Engineer: How does a binder grip a surface where positively charged arginine and lysines flank isoleucines, prolines and exposed backbone? That is the problem at this site on a HicA family toxin, from a type II toxin-antitoxin system of Piscirickettsia salmonis.

The target: MWFLLLSDKLDYNINIVTELMPISGKSVIRQLEKYGWKHTRTSGSHHIMKKQGLPPISVPVHANRDLGRGILKKIEKATGVTFE

The starting nanobody: QVQLVESGGGLVQAGGSLRLSCTASGRIDSDYAMAWFRQAPGKEREFLATVDLADGETYYMDSVKGRFTISRDKGKNTVYLQMDSLKPEDTAVYYCTASDLRTVFDYYWGQGTQVTVSS

Predicted complex (target, then binder):
């Protein structure tokens, strides 16, 4: 598991445990669907998610690649969903 | 880069109608969504309506559904908010926004236009 080999170089800060759990765009989409968001269309690598009463959001999907921390934080803020 | 200018705000009597316009400067294409928000004094900014420029889908906050209609001018960088059956509680500053859906929530905001509904 390559992540274990790289983890020796990572400083596990207990204050950012949630941010140390990598999550893919596909997983974010699945979790959003549980909270009432619908995948409506795709533009390039971005999947457009919509929910009644809220503006649309965009989730990048690049195979199984994990989302960057900044992007994940923006999606969490916009949707009110905490991803695990 | 996108700049947004709202217009059409003003004073109107309860039960009346008003049409807001928002013109974007800069490049807007079909990968954008545009939206209207409002903010009354002492309250948080609230979402009202949005249109996805790719598929024309519109979504509304429940409290304005049926009274407000978002639309766009095909071939132009302009969206409208038609507001009918206005109530004093609709008094607020109304903001236009634009978002490039190829990115994650890069919102452009206008300066706002005041709408005042008197009884």
């Amino acid at each position: 598991m390559w992540f274990l080999l790289l983890s020796d170089k990572l400083d596990y800060n207990i204050n950012i445990v949630t941010e140390l759990m990598p999550i893919s765009g596909k997983s974010v989409i699945r979790q959003l669907e549980k909270y009432g968001w619908k995948h409506t269309r795709t533009s390039g690598s971005h999947h457009i998610m919509k929910k009644q009463g809220l503006p649309p959001i965009s989730v990048p999907v690049h195979a199984n690649r994990d989302l960057g921390r900044g992007i994940l934080k923006k999606i969490e803020k916009a949707t009110g969903v905490t991803f695990e | 880069q996108v700049q947004l200018v709202e217009s059409g705000g003003g004073l109107v009597q309860a039960g009346g109608s008003l049409r807001l316009s928002c013109t974007a400067s800069g490049r807007i294409d079909s990968d954008y969504a545009m939206a209207w928000f409002r903010q009354a004094p002492g309250k948080e900014r609230e979402f009202l309506a949005t249109v996805d420029l790719a598929d024309g889908e519109t979504y509304y906050m429940d409290s304005v559904k049926g009274r407000f209609t978002i639309s766009r001018d095909k071939g132009k960088n302009t969206v409208y908010l038609q507001m009918d059956s206005l109530k004093p509680e609709d008094t607020a500053v109304y903001y236009c926004t634009a978002s490039d859906l190829r990115t994650v929530f890069d919102y452009y905001w206008g300066q706002g236009t005041q709408v005042t509904v008197s009884s």

Analyst: It has to suit charged and oily groups at close quarters. All structures and binding effects here come from computation, not measurement. Numbering is sequential along each chain, with no antibody scheme.

Engineer: The first trial is L101Y+D106G, in the binder's CDR3. L101 rests against target I48 and P56, and its backbone hydrogen-bonds to S58; D106 has no steady partner. Gain or loss?

Analyst: Seemingly a large loss, with no reliable binding arrangement predicted. Tyrosine may crowd the site or glycine may loosen the loop. The starting design remains the current lead.

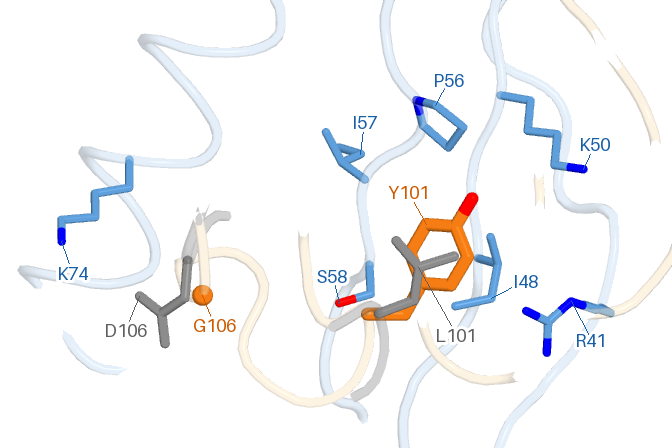
L101Y+D106G near target I48, P56, S58 and K74, with old side chains gray, new ones orange and target residues blue. These views use one predicted model apiece and draw its polar contacts as dashes; only those that persist from model to model count as bonds in the text.

Engineer: Binder Y59 lies against target K50, K51 and Q52. Is Y59H+L101M+D106Y an upgrade?

Analyst: No, a predicted sideways move, so it isn't kept. H59 hydrogen-bonds to target K51 and Q52, M101 preserves leucine's contacts, and Y106 finds no steady partner, while binder A33 loses target P56. Flexible, oily methionine may be a fair substitute for leucine.

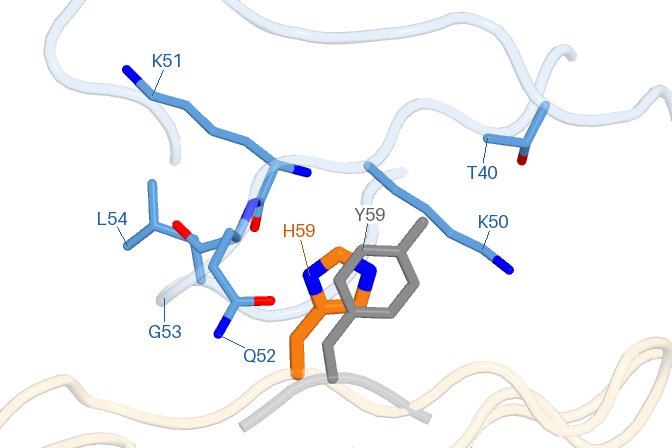
Y59H beside target K50, K51 and Q52.

Engineer: Binder S30, in CDR1, only grazes target R41. Would S30D outcompete the current lead?

Analyst: Plausibly not; they are modelled as evenly matched, and serine stays. Aspartate also just brushes R41, probably too distant for its charge to matter.

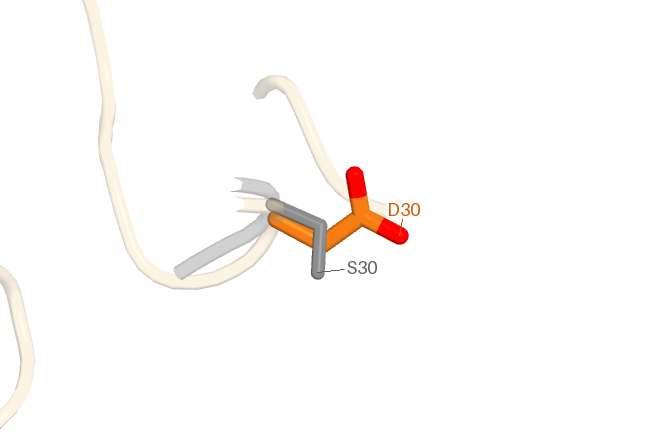
S30D, with no target residue close enough to draw.

Engineer: Binder E57, in CDR2, forms a salt bridge with target K50. Any binding penalty from E57Y?

Analyst: Yes, a heavy predicted penalty, and no dependable pose emerges. Tyrosine lacks the negative charge that likely holds this lysine.

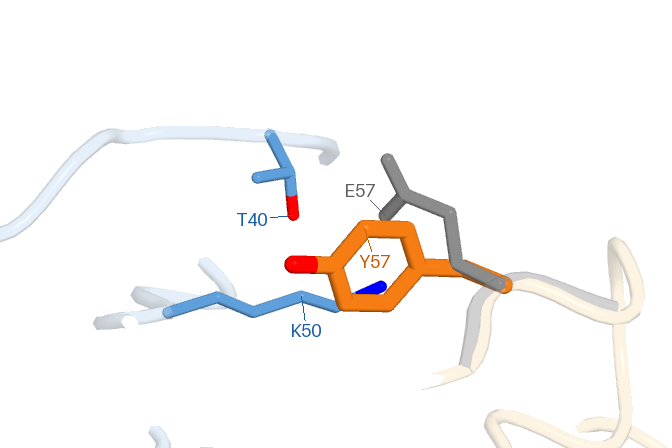
E57Y laid onto the earlier design's pose, near target T40 and K50.

Engineer: Y59A removes the CDR2 ring lying along target K50, K51 and Q52. Your verdict?

Analyst: Favourable; predicted binding goes up, and this becomes the current lead. Alanine only skims the target loop from K51 to L54, so the contacts don't explain the gain. Perhaps the ring was an awkward fit.

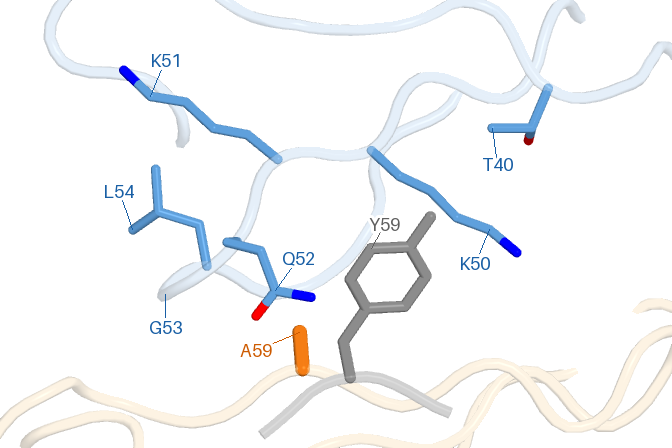
Y59A beside target residues K50 through L54.

Engineer: Binder A54 touches target R41; in CDR3, S99 has no steady partner and V104 touches target P60. Is A54I+S99Q+V104T a gain or a loss?

Analyst: A gain in the predictions, and all three carry forward. I54 still meets R41, Q99 hydrogen-bonds to the target backbone at P56, and T104 does so at S58 while touching I71. Binder D55 also regains a salt bridge to R41. Satisfying exposed backbone may help, though no single change can take the credit.

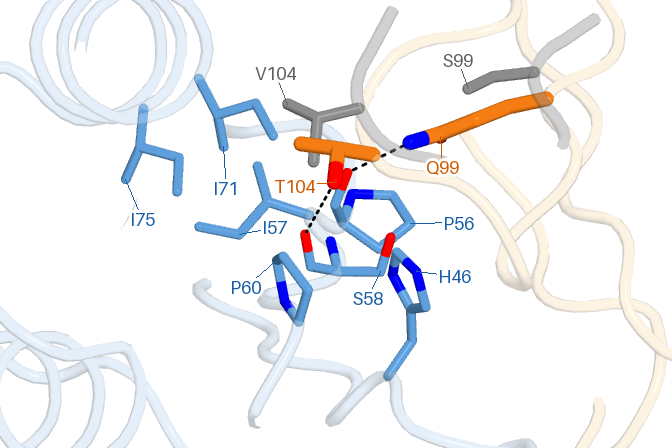
V104T and S99Q near target P56, S58, P60 and I71.

Engineer: Binder I54 meets target R41, L101 covers I48 and P56, and R102's backbone hydrogen-bonds to target H46. Is I54R+L101K+R102L an upgrade?

Analyst: No, a steep predicted downgrade, without a trustworthy pose. Two new positive charges near target R41 could be repelled, but the changes aren't separated.

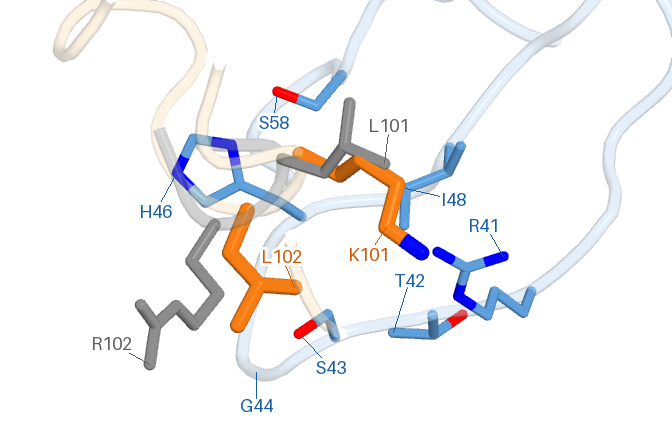
L101K and R102L laid onto the earlier design's pose, near target R41, H46 and I48.

Engineer: Binder D52, in CDR2, bridges to target R41 and K50. Would D52E+L101F, lengthening that acid and enlarging the leucine, outcompete the current lead?

Analyst: No, it is expected to lose badly. E52 keeps both bridges and F101 keeps leucine's contacts, but binder D55 loses its two bridges and Q99 its hydrogen bond. The larger side chains may push their neighbours out of register.

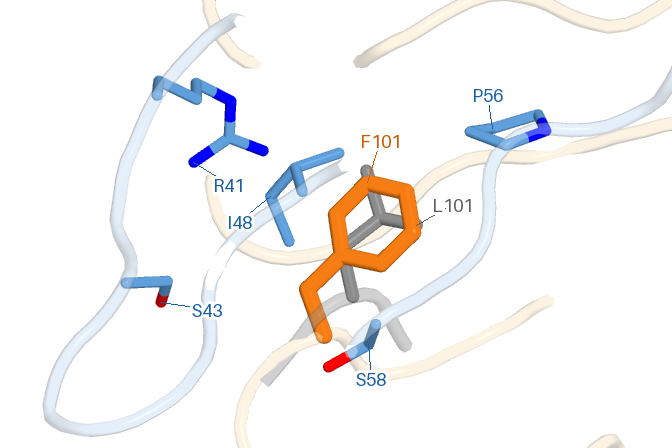
L101F near target I48, P56 and S58.

Engineer: Binder E57 pairs with target K50, while F105 in CDR3 nestles against target I57, K74, I75 and A78. Any penalty from E57D+F105D?

Analyst: None; it's a predicted bonus, and both join the current lead. D57 keeps the bridge and also presses against K50. D105 hardly reaches target K74, but binder D106 now bridges to it, and T104 trades its S58 bond for a backbone bond to K74. Better engagement of the two lysines may outweigh the lost oily contact.

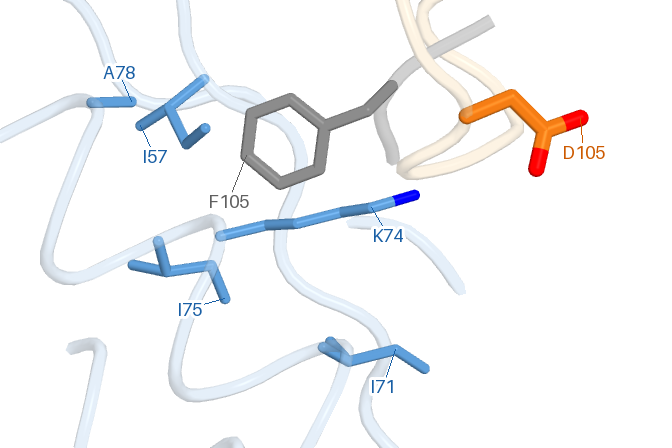
F105D near target I57, K74, I75 and A78.

Engineer: Binder A33, in CDR1, touches target P56, and T104 meets I71 and K74. What verdict on A33G+T104I?

Analyst: Unfavourable; computed binding goes down. G33 loses P56, while I104 settles against target I57, K74 and I75. The K74 bridge passes from binder D106 to D105, Q99 loses its bond, and L101 leaves target I48. The new packing apparently fails to repay those losses.

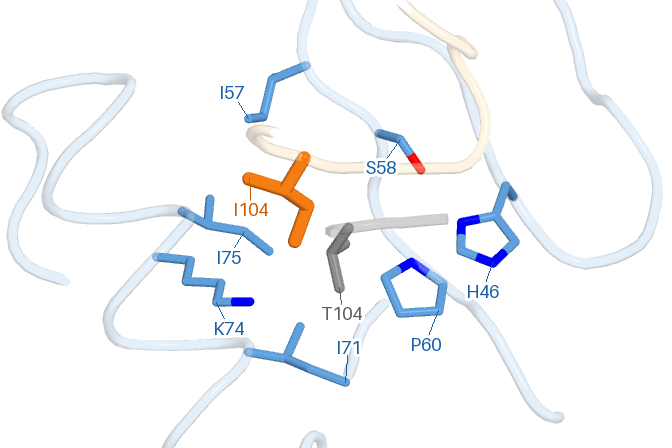
T104I near target I57, I71, K74 and I75.

Engineer: Binder D55, in CDR2, bridges to target R41 and K50. Gain or loss for D55G?

Analyst: A modelled loss. Glycine makes no steady contact, and binder D57 stops pressing on K50. The acids probably work as a cluster.

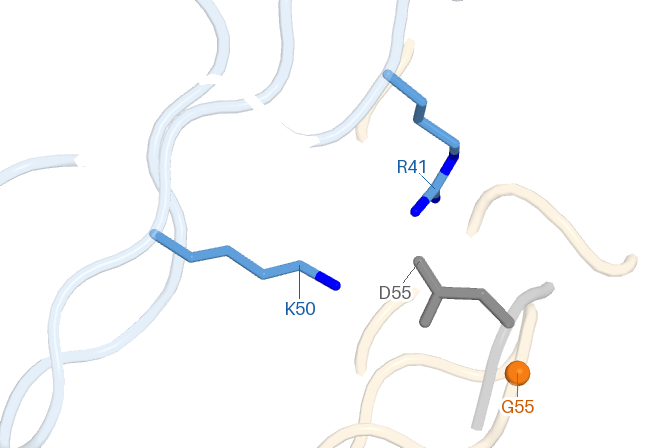
D55G beside target R41 and K50.

Engineer: L101H alters only the leucine over target I48 and P56. Is that an upgrade?

Analyst: No, a large predicted downgrade. Histidine keeps the same partners, yet binder Q99 loses its bond to P56 and D57 its packing on target K50. A flat, polar ring probably suits this oily patch poorly.

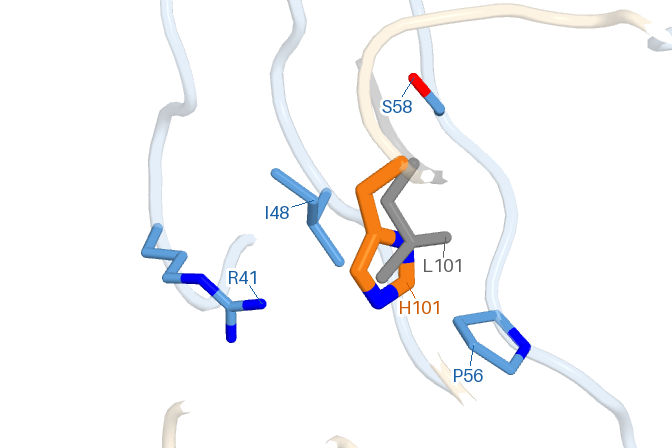
L101H near target R41, I48, P56 and S58.

Engineer: Q99A+L101T replaces that leucine and the glutamine bonded to target P56. Would it outcompete the current lead?

Analyst: No, it is predicted to fall far behind, with no convincing pose. Alanine cannot make glutamine's hydrogen bond, and threonine may be too short and polar.

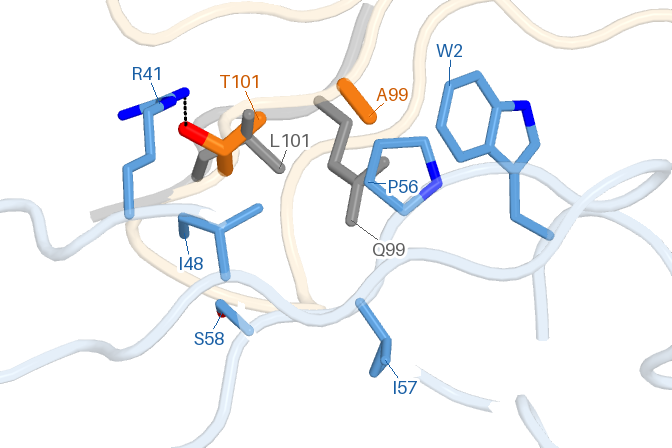
L101T and Q99A near target I48, P56 and S58.

Engineer: Binder D31, in CDR1, bridges to target R41 and hydrogen-bonds to S43; D57 pairs with target K50. Any penalty from D31T+D57N?

Analyst: Yes, a severe one in the modelling, which leaves the pose uncertain. Both replacements are polar but neutral, suggesting that charge matters at one or both positions.

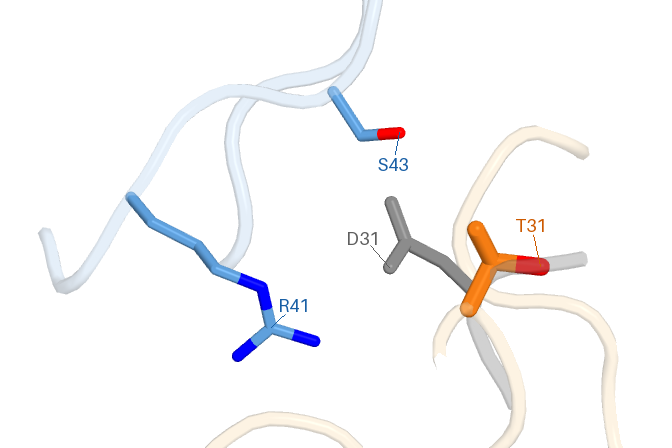
D31T beside target R41 and S43.

Engineer: Binder T50, in CDR2, and L101 both touch target P56, while Y107 grazes P55 and P56. Your verdict on T50P+L101P+Y107F?

Analyst: Unfavourable; predicted binding drops sharply, and no pose is secure. Proline restricts the backbone and lacks an amide hydrogen, so it could distort either loop or disrupt the bond to target S58.

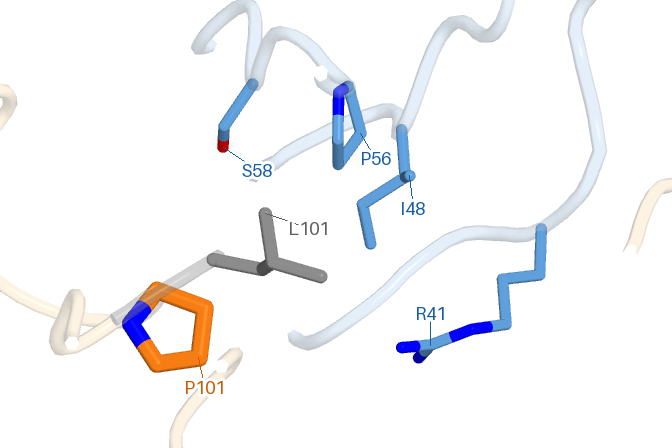
L101P laid onto the earlier design's pose, near target I48, P56 and S58.

Engineer: Binder D31 holds target R41 and S43, T50 touches P56, and D106 pairs with K74. Is D31G+T50K+D106E a gain or a loss?

Analyst: A large predicted loss, again with no reliable pose. Glycine removes an acid, and lysine may crowd target P56 or repel K50, but the blame can't be divided.

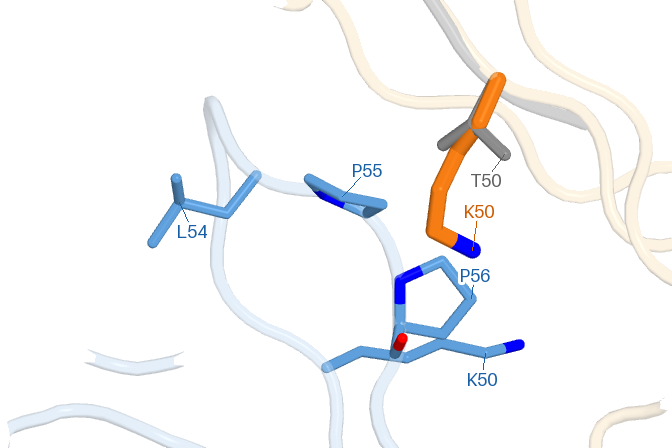
T50K laid onto the earlier design's pose, near target K50, L54, P55 and P56.

Engineer: Which design comes out best overall?

Analyst: The one carrying A54I+E57D+Y59A+S99Q+V104T+F105D. It is predicted to bind far better than the start, with a confidently modelled interface.

Its sequence: QVQLVESGGGLVQAGGSLRLSCTASGRIDSDYAMAWFRQAPGKEREFLATVDLIDGDTAYMDSVKGRFTISRDKGKNTVYLQMDSLKPEDTAVYYCTAQDLRTTDDYYWGQGTQVTVSS

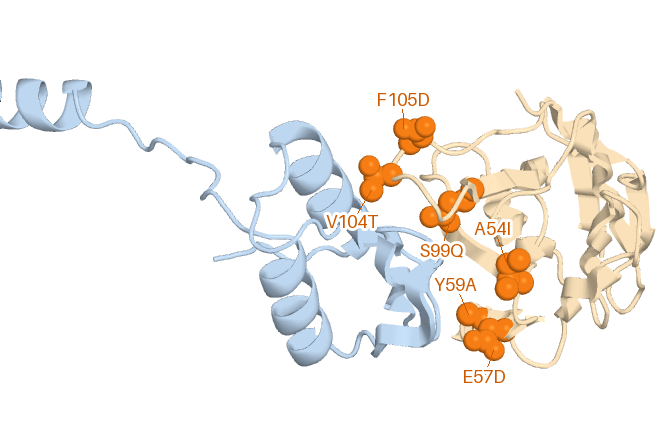
The whole final complex, target pale blue and binder pale orange, with side chains that differ from the start as orange spheres.

Engineer: So what does this target want from a binder?

Analyst: The predictions favour acids around a snug, oily centre. Binder aspartates 31, 52, 55 and 57 surround target R41 and K50, and D106 pairs with K74. Binder 101 wants leucine, or perhaps methionine, over target I48 and P56, with its backbone bonded to S58. Binder A33, F47 and T50 cover the target loop ending at P56.

They also favour small alanine at binder 59 and, on evidence from combined changes, I54 with polar Q99, T104 and D105. They argue against stripping acids from the cluster or putting histidine at 101. Less directly, they warn against other rings at 101, prolines at the contacts, and positive charges facing target R41 and K50.